The binder covers a mostly nonpolar surface on a two-component response regulator from Rhodospirillales. One target helix presents leucine, isoleucine and several methionines, next to a loop bearing proline, phenylalanine and valine. The binder, a 67-residue minibinder, meets this surface with its first and third helices.

Target sequence: MAGPARIMVIEDEPLIAMGIQMMLEGLGHEVPAVVDCAADAVAAAARERFDLVLADVRLKGDEDGIHAVERILALQPVAVLFLTGNPDELRLRGFDHMPVLAKPFVPASLERALKRLLAPI

Starting binder: MSSKEKIKKRRKRLKKFMKLYLKRVKDKKVKKIVEALYDILEEAEDMDEEELQEIEWEFYTILLKNS

Computed backbone of the complex, before any changes:
């Protein structure tokens, strides 16, 4: 999409979540949901539509970011970008075909990833 | 909302966020760097979008690397 996107952020570290939200808003996007667990992410996806889900792979609780994304994709089509400090987790779970941004990342890397994922071409 | 008003709101939000971060950061070197960025932000009330973005992105880089 060429214009502002509606983005869900799944991140259980509050300052990181706030920083990601502010980065996305500074790039001209909307962040109608910032959630810290899989259950809340799924509930948000049941209530409204999103263009992109930014999901930290590791979350507190019994379900992680991969579980959250699987359940969200059952509710709506949406682009996904995983955030992880350990990309091998995605490979071992069969998700290495999915877009990923390695932590730690810089704002420019997030911007480039968003442009690829949200571009119409 | 005008471009100037949007910049002022972003600046205000960033200052609040930096204060919250400063209350939690334990590394003295990181704290001093963020305090310097905050002081620049405080003194430059009429900054343009590029100037604000430079400070924002420096802070976010620090935040992401030290979490």
């Amino acid at each position: 999409m060429a214009g502002p996107a509606r983005i869900m952020v799944i991140e259980d570290e509050p300052l990181i979540a706030m920083g990601i939200q502010m980065m996305l808003e500074g790039l001209g996007h909307e962040v109608p949901a910032v959630v810290d667990c899989a259950a809340d992410a799924v509930a948000a996806a049941a209530r409204e539509r999103f263009d992109l889900v930014l999901a930290d792979v590791r979350l507190k609780g019994d379900e992680d970011g991969i579980h959250a994304v699987e359940r969200i994709l059952a509710l709506q089509p949406v682009a996904v970008l995983f955030l992880t400090g350990n990309p091998d987790e995605l490979r071992l779970r069969g998700f290495d075909h999915m877009p990923v941004l390695a932590k730690p990342f810089v704002p420019a890397s997030l911007e480039r990833a968003l442009k690829r994922l949200l571009a119409p071409i | 909302m005008s471009s100037k008003e949007k910049i002022k709101k972003r600046r205000k939000r960033l200052k609040k966020f930096m204060k919250l971060y400063l209350k939690r950061v334990k590394d003295k070197k990181v704290k001093k760097i963020v305090e310097a960025l905050y002081d620049i932000l405080e003194e430059a009330e009429d900054m343009d979008e590029e100037e604000l973005q430079e400070i924002e992105w420096e802070f976010y880089t620090i935040l992401l690397k030290n979490s």

All structures and outcomes here are computed, not measured in an experiment. Each mutant is made from, and compared with, the best design so far, called the template.

Problem: In binder helix 1, Leu14 rests against target Met22 and Tyr21 grazes target Leu15. Suppose we introduce Leu14Tyr and Tyr21Arg. What happens to binding?

Solution: Predicted binding decreases sharply. The mutant cannot be placed reliably on the target, so contacts offer no explanation, and neither mutation can be blamed alone.

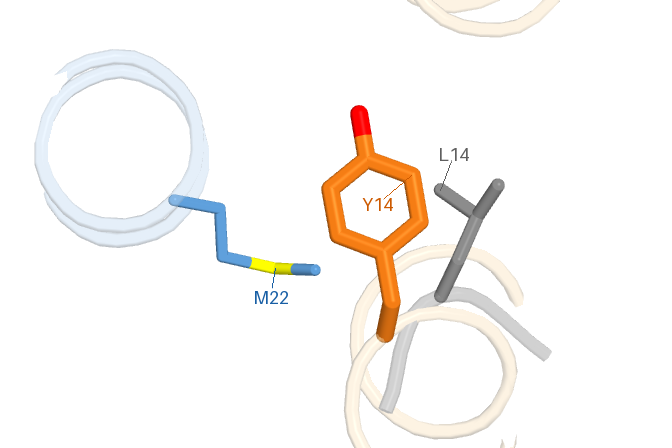
Leu14Tyr beside target Met22, overlaid on the template's pose, with the old side chain gray, the new one orange and target residues blue. Only one of the repeated predictions is pictured each time, with dashes for its possible hydrogen bonds; the text follows the consensus of the predictions, so the two can differ.

Problem: Arg13, in binder helix 1, touches target Met22 and forms a salt bridge with target Glu25. Does Arg13Glu improve complementarity?

Solution: No, modelled binding worsens. The glutamate only brushes Met22, and the salt bridge disappears. Placing like charges together probably adds to the cost.

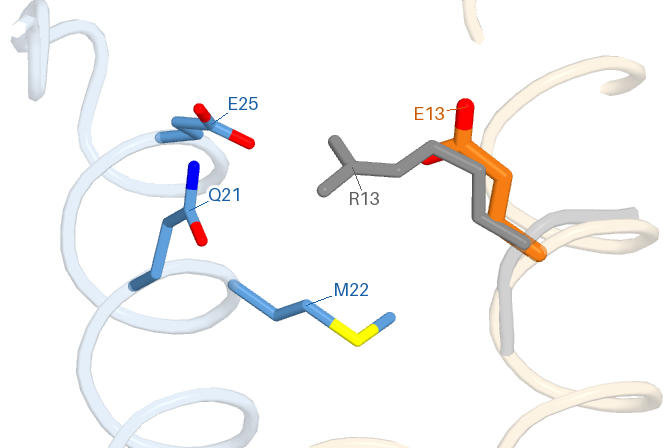
Arg13Glu with target Gln21, Met22 and Glu25.

Problem: What would you expect from Arg13Tyr, which replaces that same partner of target Met22 and Glu25 with an aromatic residue?

Solution: Much weaker predicted binding. No reliable arrangement emerges, though losing the positive charge near Glu25 plausibly contributes again.

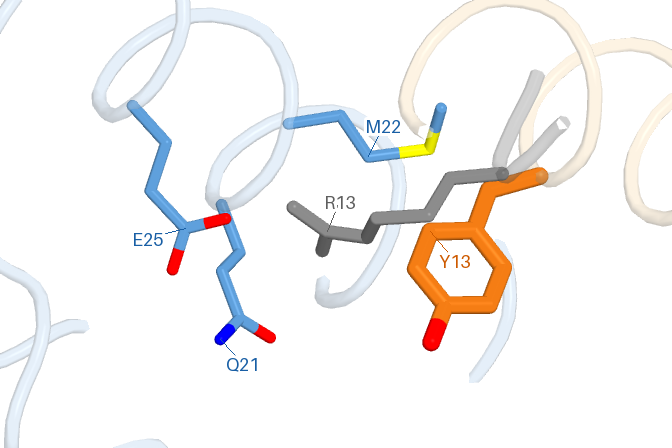
Arg13Tyr with target Gln21, Met22 and Glu25.

Problem: Leu64, in binder helix 3, nestles against target Ile16, Met23 and Phe105. What does Leu64Met do to affinity?

Solution: It raises predicted affinity, and this mutant becomes the template. Methionine keeps the same partners, while binder Lys65 gains target Pro104 and binder Leu63 loses Ile16. A flexible, unbranched chain may fit this nonpolar pocket better.

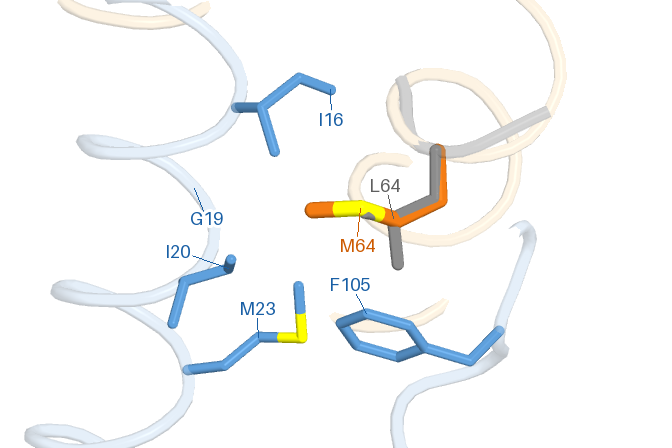
Leu64Met with target Ile16, Gly19, Ile20, Met23 and Phe105.

Problem: Binder Arg13 engages target Met22 and Glu25, while Tyr60 in helix 3 covers target Met22, Met23 and Pro107. Do Arg13Lys and Tyr60Leu together compromise recognition?

Solution: Yes, severely, in the prediction. The binder shifts: Lys13 lacks the salt bridge and skims target Met18 and Gln21, while Leu60 meets target Ile16, Gly19 and Ile20. The lost bridge may matter, but this mutant cannot separate the two mutations.

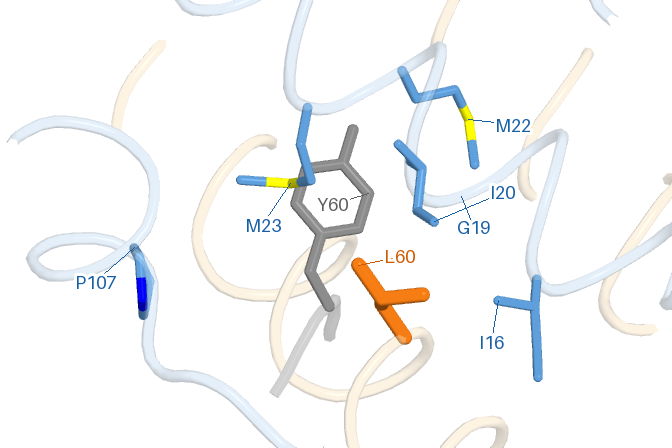
Tyr60Leu with target Ile16, Gly19, Ile20, Met22, Met23 and Pro107.

Problem: Binder Met64 contacts target Ile16, Met23 and Phe105, and its neighbour Lys65 contacts target Pro104. What happens with Met64Thr and Lys65Val?

Solution: Computed binding drops steeply. Val65 retains Pro104. Thr64 touches Phe105 and hydrogen-bonds to its backbone, but loses Ile16 and Met23. An underfilled pocket is a likely cause, although valine may contribute.

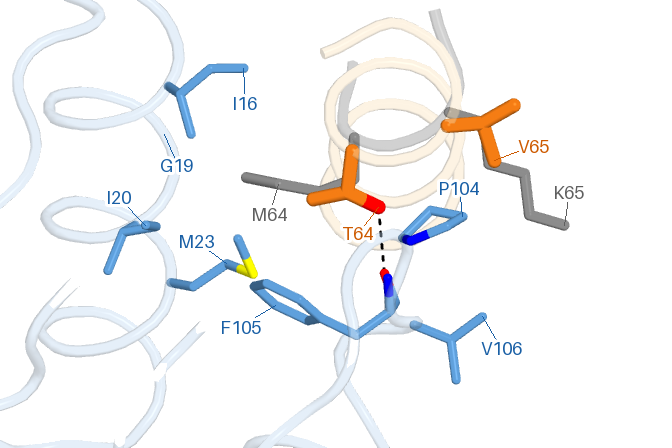
Met64Thr and Lys65Val with target Ile16, Met23, Pro104, Phe105 and Val106.

Problem: Phe17, in binder helix 1, lies across target Leu15, Met18, Gly19 and Met22. Does Phe17Met improve the fit?

Solution: No, predicted binding is far worse. Methionine misses Gly19 while keeping the other partners, and surrounding contacts rearrange. A flat ring probably covers the hollow over this glycine better.

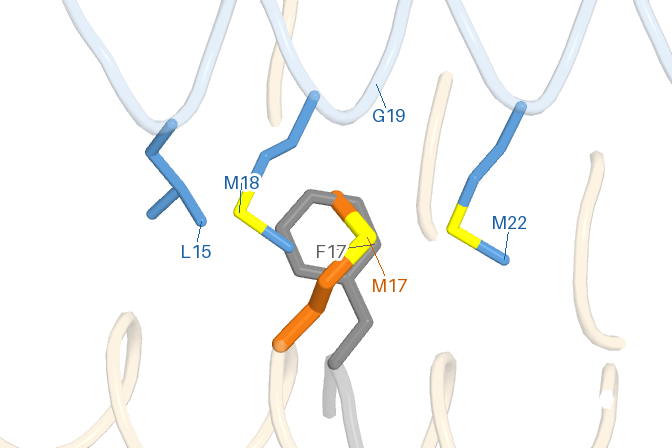
Phe17Met with target Leu15, Met18, Gly19 and Met22.

Problem: Binder Tyr60 touches target Met22, Met23 and Pro107, and the binder's terminal Ser67 touches target Ile16. What would you expect from Tyr60Leu with Ser67Thr?

Solution: Stronger predicted binding, so both enter the template. Leu60 sits against target Gly19, Met22 and Met23, and Thr67 reaches target Glu13, Leu15 and Ile16. Binder Glu56 and Thr61 gain target Met22 and Val106, respectively. The smaller leucine may let the helix settle, and threonine's methyl may add coverage, but neither is tested alone. Leucine's acceptance here casts suspicion on Arg13Lys in the earlier pair.

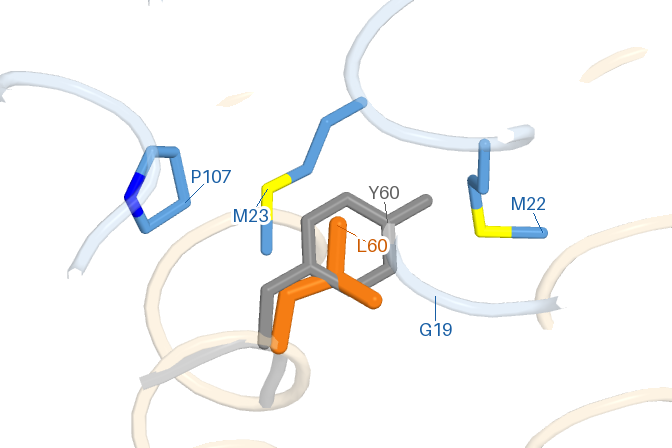
Tyr60Leu with target Gly19, Met22, Met23 and Pro107.

Problem: Binder Lys65 now only brushes target Pro104 and Val106. What does Lys65Phe do to affinity?

Solution: It raises computed affinity and is carried forward. The ring lies against target Pro104, Phe105 and Val106, and probably suits this nonpolar loop better than a charged, mobile chain.

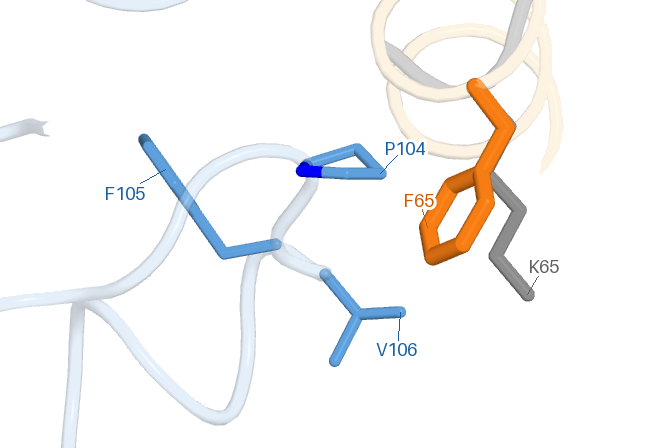
Lys65Phe with target Pro104, Phe105 and Val106.

Problem: Arg10, in binder helix 1, grazes target Gly26, and Leu63, in helix 3, contacts target Leu15 and Ile16. Do Arg10Gln and Leu63Phe compromise recognition?

Solution: Yes, modelled recognition suffers greatly. Gln10 skims target Glu25 and Gly26, and Phe63 keeps leucine's partners. However, binder Tyr21, Met64 and Thr67 lose target Leu15, Ile16 and Glu13, respectively. The ring may crowd its neighbours, though the lost charge could also matter.

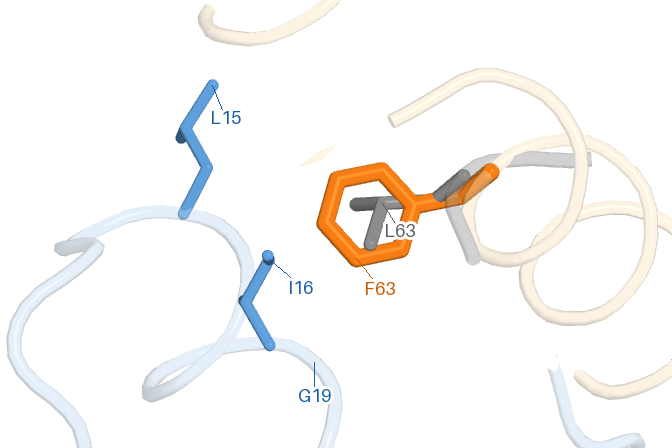
Leu63Phe with target Leu15, Ile16 and Gly19.

Problem: Glu56, in binder helix 3, leans on target Met22. If we introduce Glu56Gln, what happens to binding?

Solution: Predicted binding decreases. Glutamine keeps Met22 and hydrogen-bonds to its backbone, while binder Trp57 trades target Ala108 for Met23, Gly26 and Leu27. These contacts do not readily explain the decline.

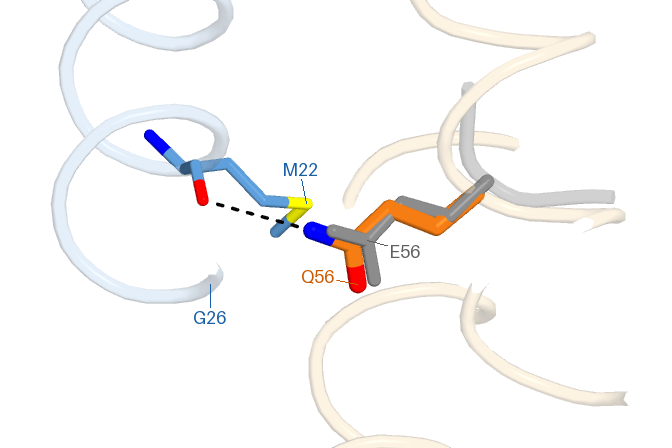
Glu56Gln with target Met22 and Gly26.

Problem: Binder Phe17 now covers target Met18, Gly19 and Met22. Does Phe17Tyr improve complementarity?

Solution: No, computed binding worsens greatly. Tyrosine keeps both methionines but loses Gly19, and binder Tyr21 loses target Leu15. The added hydroxyl may stop the ring from seating closely.

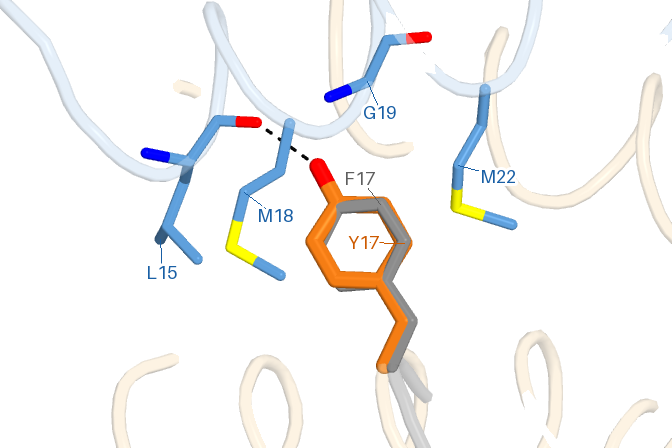
Phe17Tyr with target Leu15, Met18, Gly19 and Met22.

Problem: Binder Tyr21 rests on target Leu15. How would you expect Tyr21Ile to affect binding strength?

Solution: It is predicted to weaken it considerably. Isoleucine still touches Leu15, but binder Leu63 loses target Ile16, and binder Thr67 loses target Glu13 and Leu15. Tyrosine may help position the binder's far end.

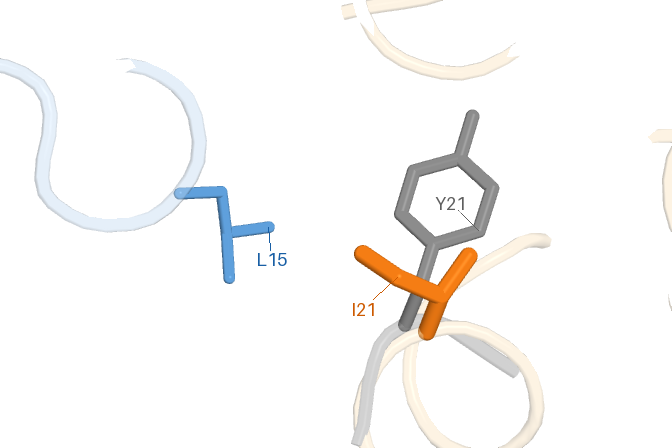
Tyr21Ile with target Leu15.

Problem: Binder Glu56 lies against target Met22. What does the charge reversal Glu56Arg do to affinity?

Solution: It lowers modelled affinity. Arginine retains Met22, and binder Trp57 gains target Glu111. Since glutamine also fares worse, negative charge may help here, though no target contact shows why.

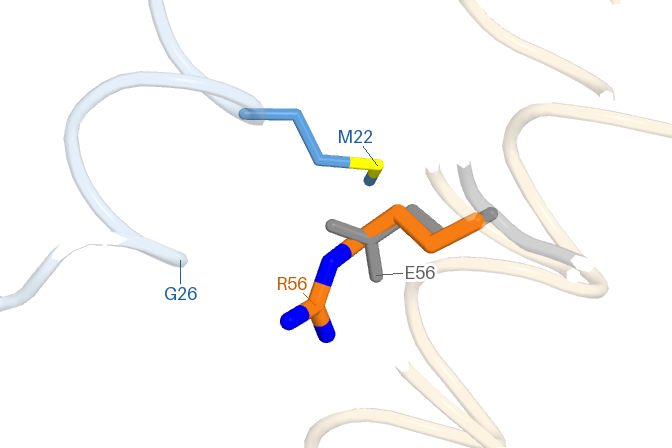
Glu56Arg with target Met22 and Gly26.

Problem: Binder Phe17 spans target Met18, Gly19 and Met22, the last shared with binder Glu56. Do Phe17Trp and Glu56Ile compromise recognition?

Solution: Yes, predicted recognition is much poorer. Trp17 keeps those partners and adds target Leu15, hydrogen-bonding to its backbone, while Ile56 touches target Met22 and Met23. The binder shifts and gains polar contacts, but its Leu60 loses both Met22 and Met23. The larger ring may displace it, although the two mutations' effects cannot be separated.

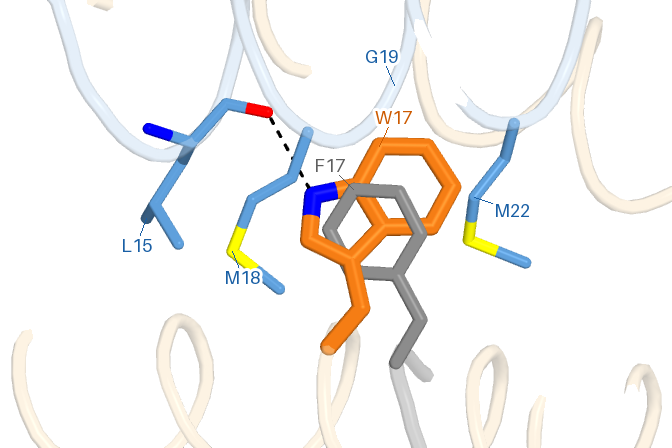
Phe17Trp with target Leu15, Met18, Gly19 and Met22.

Problem: Binder Leu60 fits against target Gly19, Met22 and Met23. What happens if we introduce Leu60Asn?

Solution: Computed binding falls sharply. Asparagine keeps Gly19 and Met23 but loses Met22. Though similar in size to leucine, its polar amide is probably costly to bury among methionines.

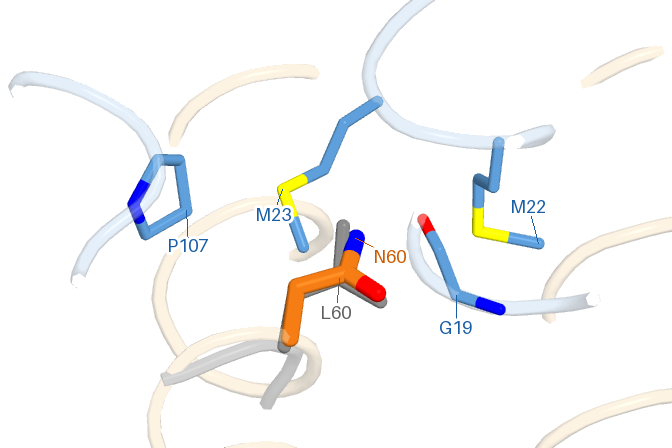
Leu60Asn with target Gly19, Met22, Met23 and Pro107.

The best design carries Tyr60Leu, Leu64Met, Lys65Phe and Ser67Thr. It has a confidently modelled interface and is predicted to bind far better than the starting binder.

Final binder: MSSKEKIKKRRKRLKKFMKLYLKRVKDKKVKKIVEALYDILEEAEDMDEEELQEIEWEFLTILMFNT

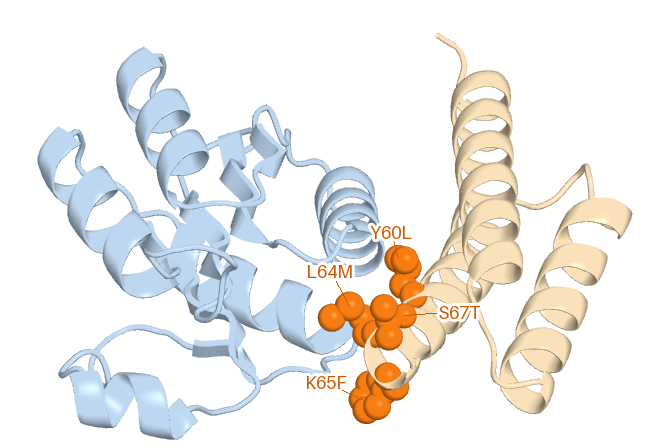
The final complex, with the target pale blue, the binder pale orange and side chains that differ from the start as orange spheres.

For this target, the predictions favor closely fitted nonpolar side chains with a salt bridge at the edge. In binder helix 1, that means phenylalanine at 17 over target Gly19, arginine at 13 facing target Glu25, and tyrosine at 21 beside target Leu15. In helix 3, it means methionine at 64 among target Ile16, Met23 and Phe105, phenylalanine at 65 along the target loop, and glutamate at 56. Leucine at 60 and threonine at 67 are favored as a pair.

The predictions argue against breaking the salt bridge, altering the ring at 17, or putting a small polar residue at 60. Paired mutations suggest similar caution over a small polar residue at 64 or extra bulk at 63. New hydrogen bonds to the target backbone are no guarantee of improvement, since every mutant that gains one is predicted to bind worse.